Designing a minibinder against a GyrI-like domain

The binder covers a surface of a GyrI-like domain-containing protein from Bacteroidales that is made of a helix, the loop and strand following it, and a neighboring strand and loop from later in the chain. The binder is 64 residues long and meets this surface with its first helix and three strands.

Target sequence: MNKKIEIKEMPAMNLVYCRHMGDFSKIGEAYGKLMQWAGPRGLLNHPYLKTVTVYHDDPNVTKIENVRQSACITVDNPVKTEGEFGNLTIPAGKYVVGSFEIDATQFTDSWNSVCVWLSESGYQPDDRNSYELYHNNHEEHPEKKFILDICIPVKPM

Starting binder: SDEELYEAWLEEVKERVKEVREDPNLSVEFRPFGGFIQIVEVSDNGEEFVLAILEPDVFDRLFG

The two are predicted to dock like this:
């Protein structure tokens, strides 16, 4: 596992999400629903669109495999939503950011390593959402690896 | 309904792909995008516009 973990200023993001409850193996279903909903609404048309998995429970208290998730895409501005779809703004600010190139079996260990690093950093978790920001399409990677940032919001101790 | 909206939009995407292929100044690319297929209109100057991101079975229904 090749990684770099540091405190960084991350930009604000406006997201549209489809809520996913519990089962990591089914997050792809949430992304599918999101793409089906977003396409007719003109939300998929720019090439800089990012996918983001947002976590709704504290990874320092809840095992990462049990943390609730939302499947998200970036949007320029909040949009009208209903039902299982919603808007979420990730505020700009300081995060511990772990940059990884990993396969699907390494997510838990990667999250744990970011949490351990944070515990030694002189920063503490802040009351904002943690997230995974994906930089590649893993199916195009020679080894089918994800290139991503794991981001946990922080504030000084 | 959202399903009716989605199906009507899919027909628009299919028609747009046909139009792009008929235009000598444009091309279309089909790219993997996570577990999806991204359909990209590409201009002669390299500018890109994403027409759709589709589940593979939906893509195959439209273009297979």
């Amino acid at each position: 596992m090749n990684k770099k973990i540091e405190i960084k200023e991350m930009p604000a993001m406006n997201l549209v999400y489809c809520r996913h409850m519990g089962d990591f193996s089914k997050i792809g279903e949430a992304y599918g629903k999101l793409m089906q909903w977003a396409g007719p609404r003109g939300l998929l048309n720019h090439p800089y669109l990012k996918t983001v998995t947002v976590y709704h429970d504290d990874p320092n208290v809840t095992k990462i495999e049990n943390v609730r998730q939302s499947a998200c895409i970036t949007v320029d501005n909040p949009v009208k939503t209903e039902g299982e779809f919603g808007n979420l703004t990730i505020p700009a600010g300081k995060y511990v950011v772990g940059s990884f190139e990993i396969d699907a079996t390494q997510f838990t260990d990667s999250w744990n390593s970011v949490c351990v690093w944070l515990s030694e950093s002189g920063y503490q978790p802040d009351d904002r959402n943690s997230y995974e920001l994906y930089h590649n399409n893993h199916e195009e990677h020679p080894e089918k690896k994800f290139i991503l940032d794991i981001c946990i919001p922080v504030k000084p101790m | 309904s959202d399903e009716e909206l989605y199906e009507a939009w899919l027909e628009e995407v299919k028609e747009r792909v046909k139009e792009v292929r008929e235009d000598p100044n444009l091309s279309v690319e089909f790219r993997p995008f996570g577990g999806f297929i991204q359909i990209v209109e590409v201009s002669d100057n390299g500018e890109e516009f994403v027409l759709a991101i589709l589940e593979p079975d939906v893509f195959d229904r439209l273009f297979g």

All structures and outcomes here are computed, and none has been confirmed by experiment. Each step makes one or more mutations in the reference, meaning the best design so far, and compares the variant with it. Mutations always belong to the binder, and target residues are marked as such.

Step 1. F33R replaces a phenylalanine in the binder's first strand that rests against target L49 and T51. The predicted affinity of the variant, set against the reference, comes out behind. The arginine finds no lasting partner and the binder shifts. Binder F36 takes over the contacts with target L49 and T51, while the backbone hydrogen bonds from binder P32 and G34 to target N137 disappear. A charged side chain probably suits this largely nonpolar spot poorly.

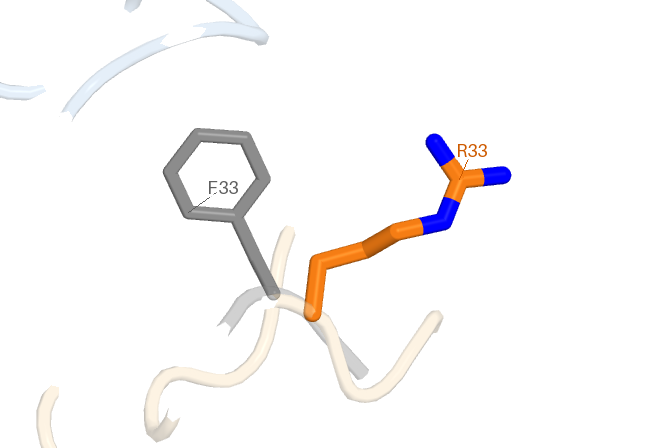
F33R, with the old binder laid onto the new pose and no target residue near enough to draw; close-ups show the old side chain in gray, the new in orange and target residues in blue. Only one of the repeated predictions is pictured each time, with dashes for its possible hydrogen bonds; the text goes by what most predictions agree on, which may be fewer bonds.

Step 2. F49M changes a third-strand residue whose ring lies against target N45. On a quick pass, the mutation is predicted to hurt binding badly. The variant has no reliable bound arrangement, so its contacts cannot be read. A flat, rigid ring may give the asparagine a surface that flexible methionine cannot.

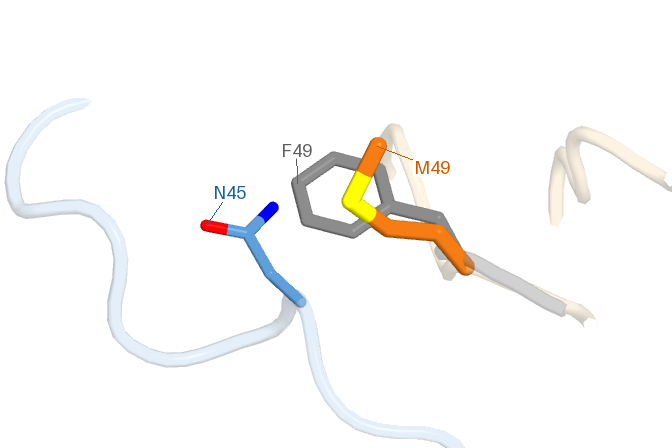
F49M beside target N45, with the variant laid onto the earlier design's pose.

Step 3. E3R+G34V alters a first-helix glutamate with no lasting target contact and a loop glycine whose backbone hydrogen-bonds to target N137. Under this pair, the predicted affinity moves downward. The arginine also stays clear of the target, the valine keeps the backbone bond, and binder E55 gains a hydrogen bond to target Q36. These contacts do not explain the loss. A branched residue could strain the loop, but the charge reversal could equally be responsible.

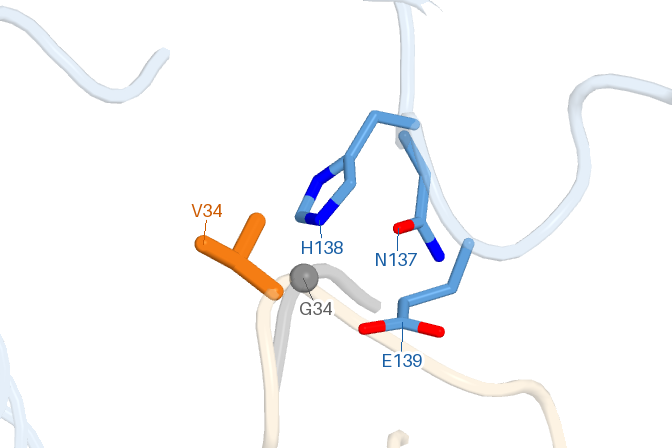
G34V with target N137, H138 and E139.

Step 4. I53L concerns a third-strand isoleucine that sits against target M35 and L44. Set against the reference, the variant comes out far behind in predicted affinity. Its placement on the target becomes uncertain. Leucine is just as large and about as hydrophobic, so shape is the likely issue: isoleucine branches closer to the backbone, which favors a strand and may fit these two side chains better.

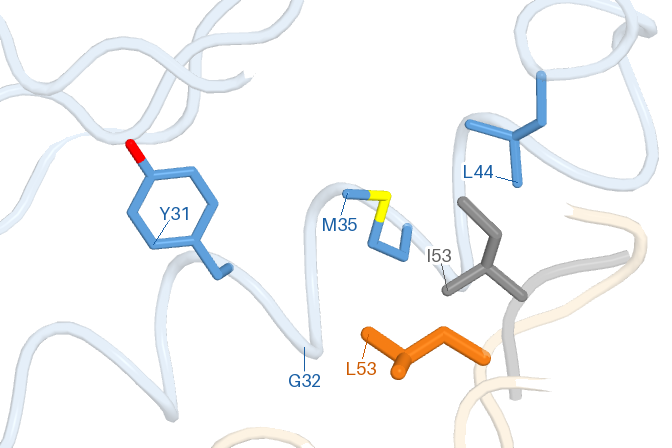
I53L with target Y31, G32, M35 and L44.

Step 5. Y6W+F36P changes two aromatic residues. Binder Y6, in the first helix, lies on target Q36 and P40, and binder F36, in the second strand, covers target Y31, G32 and M35. At first look, the pair seems very harmful to predicted binding. No dependable complex emerges. Proline removes an aromatic ring and a backbone hydrogen-bond donor, while tryptophan needs more room than tyrosine, so either could be at fault.

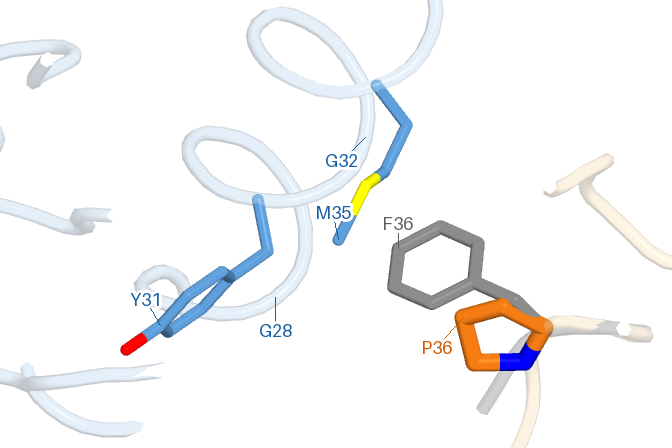
F36P near target G28, Y31, G32 and M35, with the variant laid onto the earlier design's pose.

Step 6. F36Q changes only the phenylalanine that covers target Y31, G32 and M35. Under this mutation, the computed affinity falls steeply. Of those partners, glutamine keeps just the glycine. Binder R31 gains a salt bridge to target E140, but binder G34 loses its bond to target N137. A glycine leaves a shallow hollow on a helix, and a nonpolar ring probably fills this one better than a slim polar side chain.

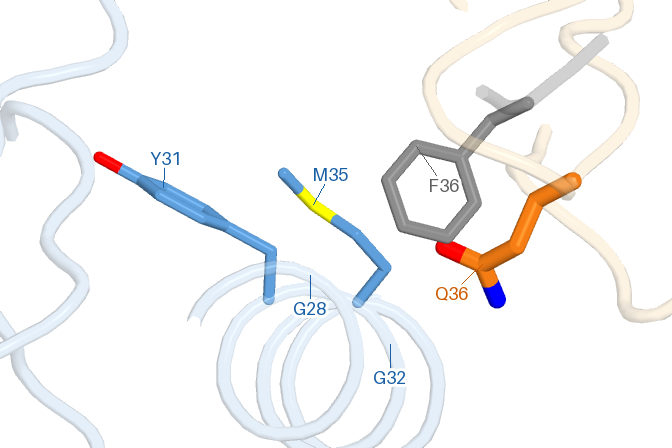
F36Q with target G28, Y31, G32 and M35.

Step 7. V50S alters a third-strand valine that touches target L44 and N45 and hydrogen-bonds to the latter through its backbone. The predicted affinity of the variant comes out ahead of the reference. Serine keeps those backbone bonds and adds a hydrogen bond from its side chain to the backbone of target L44. A small hydroxyl group seems well suited to the exposed backbone of this loop. The reference now includes V50S.

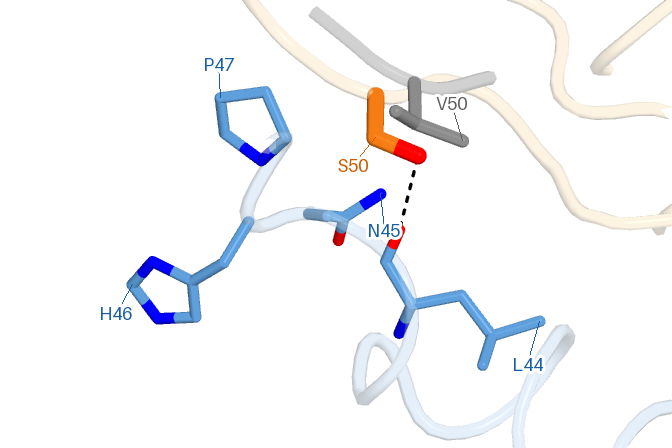
V50S with target L44, N45, H46 and P47.

Step 8. P32S replaces a first-strand proline that now lies against target N137 and E140. A quick assessment suggests that the mutation is about neutral for predicted binding. Serine still touches the glutamate, and its backbone hydrogen-bonds to both target residues. Those bonds may simply offset the lost rigidity and packing of the proline ring. The reference keeps P32.

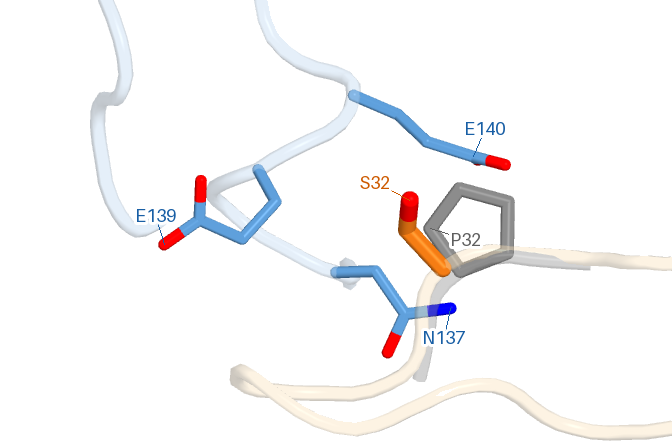
P32S with target N137, E139 and E140.

Step 9. Y6F+E55D trims the tyrosine on target Q36 and P40, together with a loop glutamate that only grazes target G32. Under these mutations, the modelled affinity declines. Phenylalanine keeps both of the tyrosine's partners, while the shorter aspartate has no persistent contact. The missing hydroxyl or the reduced reach might matter, but this step cannot separate them.

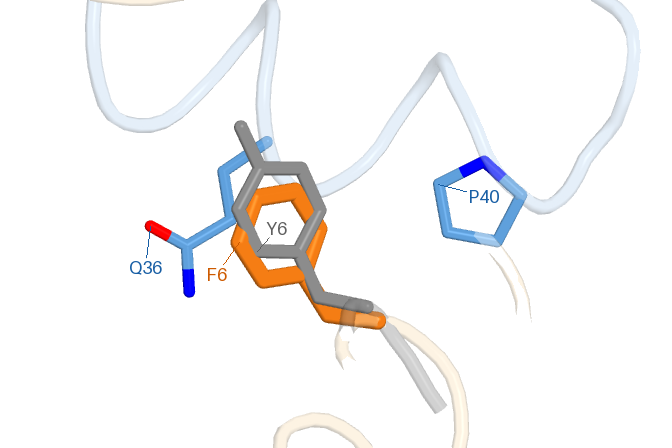
Y6F with target Q36 and P40.

Step 10. Y6Q changes the same tyrosine, on target Q36 and P40, by itself. Against the reference, the predicted affinity comes out far lower. The binder no longer settles into a trustworthy position. Aromatic rings stack well on proline, and glutamine probably cannot supply that broad contact, although it can hydrogen-bond.

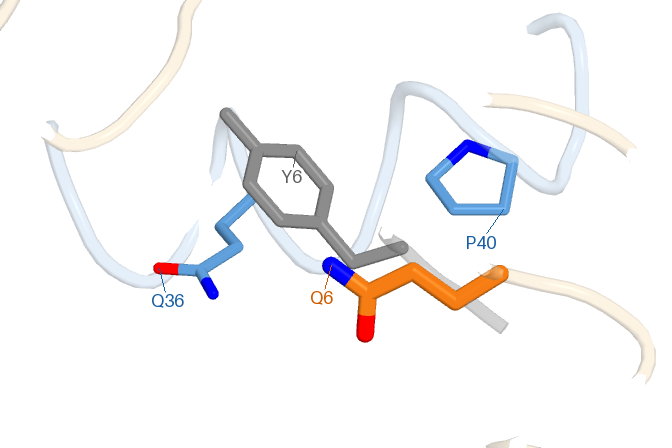
Y6Q with target Q36 and P40.

Step 11. G34N+A52G changes the loop glycine, now only brushing target N137, and a third-strand alanine with no lasting target contact. On a quick pass, the pair seems to help predicted binding. The asparagine hydrogen-bonds to target T51, and the new glycine comes just within reach of target L44. Asparagine tolerates many of the backbone angles that glycine adopts and valine resists, so it may suit this loop. Removing the alanine methyl could also let the strand sit closer, and neither mutation can be credited alone. Both join V50S in the reference.

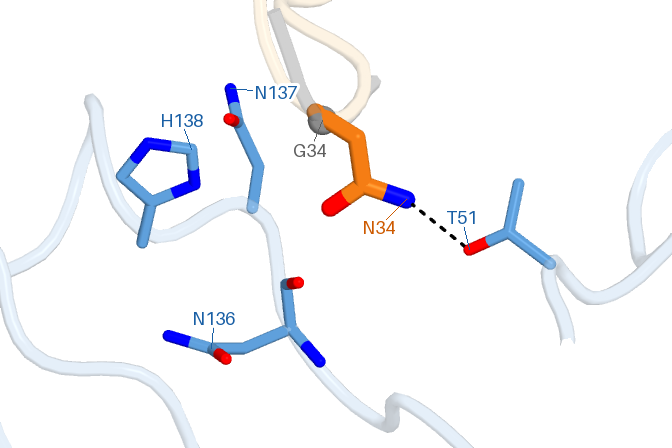
G34N with target T51, N136, N137 and H138.

Step 12. W9S replaces a first-helix tryptophan that lies over target G39 and P40 and hydrogen-bonds to the glycine's backbone. Under W9S, the expected affinity drops sharply. The variant cannot be placed on the target with confidence. Serine is presumably too short to cover this patch or reach its backbone carbonyl.

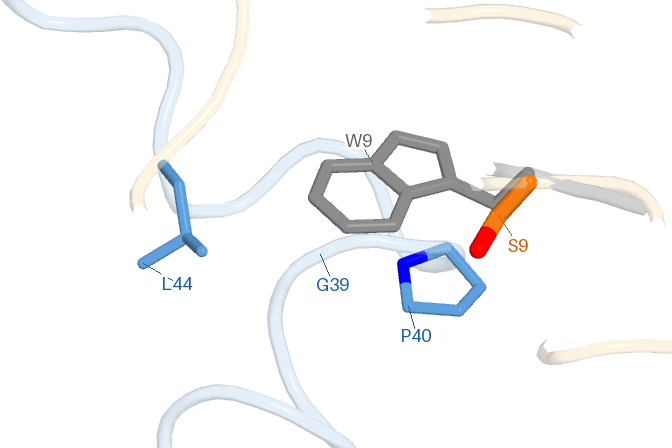
W9S near target G39, P40 and L44, with the variant laid onto the earlier design's pose.

Step 13. F49Y adds a hydroxyl to the ring resting on target N45. The predicted affinity comes out about even with the reference. Tyrosine makes the same contact and gains no other. Taken with the methionine result, this suggests that the ring is what counts here. The reference keeps F49.

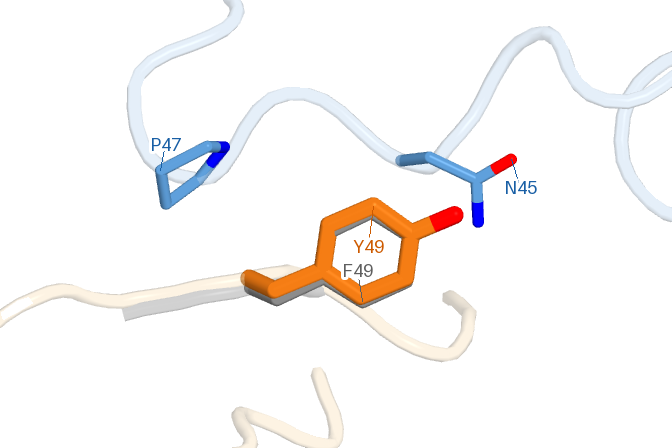
F49Y with target N45 and P47.

Step 14. W9H returns to the tryptophan that covers target G39 and P40 and bonds to the target backbone. At first look, the mutation seems to do severe harm to predicted binding. Histidine still touches both residues, but the hydrogen bond is gone. Since serine also fares poorly, the site probably needs both the broad surface of the indole and its well-placed NH group.

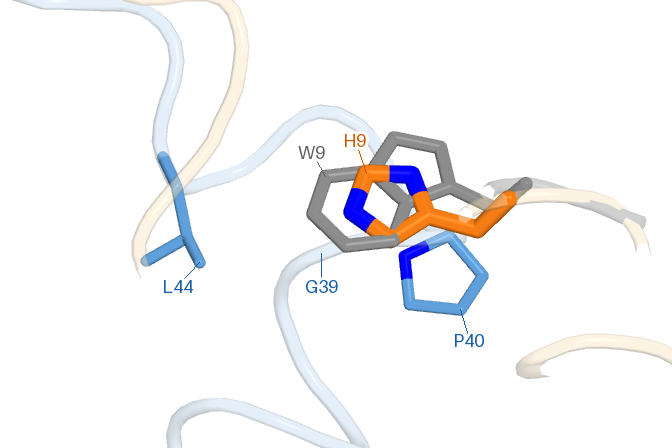
W9H with target G39, P40 and L44.

Step 15. F36Y puts a hydroxyl on the ring covering target Y31, G32 and M35. Under this mutation, the predicted affinity moves far downward. Tyrosine gains a hydrogen bond to the backbone of target G32 and still touches that residue and target M35, but loses target Y31. Accommodating the hydroxyl may pull the ring out of its best position. As with glutamine, a polar group appears unwelcome here, even when it finds a partner.

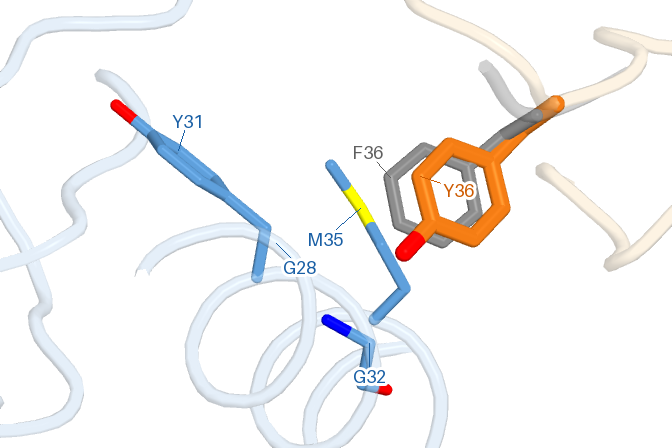
F36Y with target G28, Y31, G32 and M35.

Step 16. Q38Y changes a second-strand glutamine that makes only glancing contact with target H46 and P47. Set against the reference, the variant falls far behind in computed affinity. No credible bound arrangement is found. The light original contacts do not explain so large a loss, though a rigid ring may crowd the target loop.

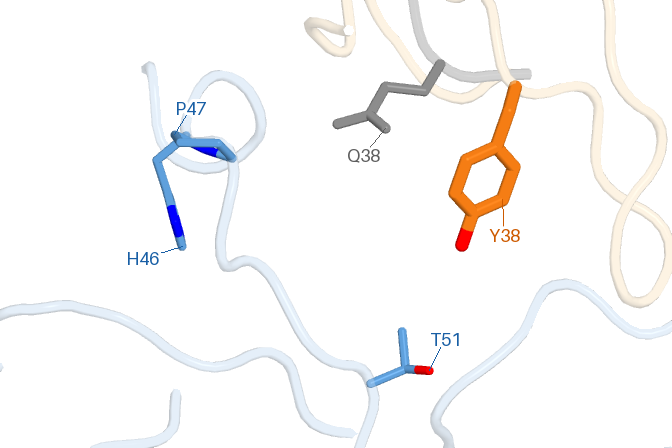
Q38Y with target H46, P47 and T51.

Step 17. S50F replaces the serine that hydrogen-bonds to target L44 and N45. A quick assessment points to a heavy loss in predicted binding. The binder's position is again uncertain. Phenylalanine cannot make the side-chain hydrogen bond, and its bulk probably keeps the two backbones apart. This fits the earlier preference for serine over valine.

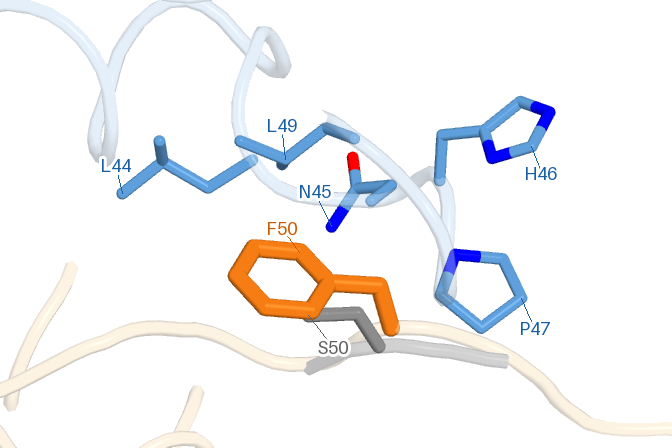
S50F near target L44, N45, H46, P47 and L49, with the variant laid onto the earlier design's pose.

Step 18. F33L alters the first-strand phenylalanine, which now touches target M35, L49 and T51. Under F33L, the predicted affinity moves upward. Leucine keeps target T51 and trades the other two for target Y134, H135 and N136. Nearby, binder P32 forms a backbone-to-backbone hydrogen bond with target N137, and binder N34 meets target Y134, although binder E48 loses a hydrogen bond to target Y48. A smaller side chain that, unlike arginine, remains nonpolar probably lets this strand settle against the target. F33L enters the reference.

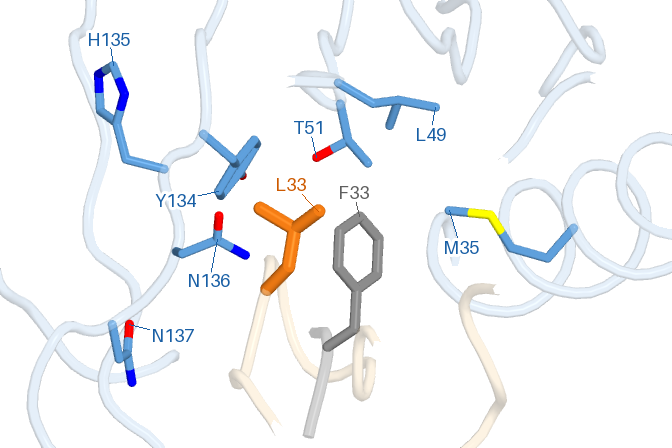
F33L with target M35, L49, T51, Y134, H135, N136 and N137.

Step 19. Y6R replaces the helix tyrosine lying on target Q36 and P40. The predicted affinity comes out far behind that of the reference. Arginine keeps the glutamine contact but loses the proline. Farther off, binder L33 loses target Y134 and H135, and binder P32 loses its backbone bond to target N137, which a few new contacts apparently fail to offset. The ring on the target proline may help seat the whole binder.

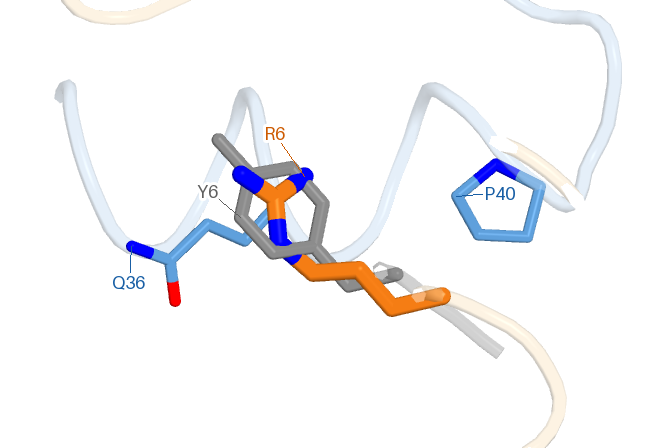
Y6R with target Q36 and P40.

The best design overall is the one from step 18, carrying F33L+G34N+V50S+A52G. It is predicted to bind far better than the starting design, and its interface is modelled with confidence.

Final binder: SDEELYEAWLEEVKERVKEVREDPNLSVEFRPLNGFIQIVEVSDNGEEFSLGILEPDVFDRLFG

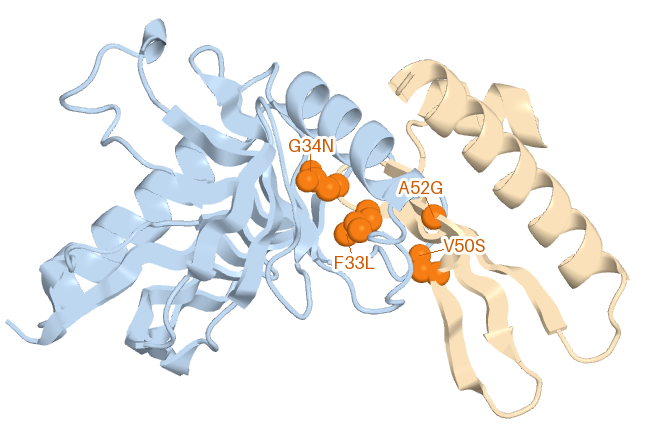
The whole final complex, with the target in pale blue, the binder in pale orange and the side chains that differ from the start as orange spheres.

Along the target helix, the predictions favor closely fitted aromatic and nonpolar side chains. Binder Y6 lies on target Q36 and P40, W9 covers target G39 and P40 while bonding to the backbone, F36 spans target Y31, G32 and M35, and I53 meets target M35, L44 and L49. Even similar replacements, such as histidine at 9, tyrosine at 36 or leucine at 53, are predicted to cost a great deal. Binder D2 also forms a salt bridge with target R41, though no step tests its value.

At the target loop around L44 and N45, the predictions favor a small hydrogen-bonding serine at binder position 50 and an aromatic ring, phenylalanine or tyrosine, at 49. Toward target T51 and Y134 through N137, they favor leucine at binder position 33 and accept proline or serine at 32. Asparagine at 34 and glycine at 52 are supported only as a pair.

The changes to avoid, on these predictions, are glutamine or arginine in place of the ring at binder position 6, smaller residues at 9, arginine at 33, polar groups at 36, methionine at 49, and bulky rings at 38 or 50.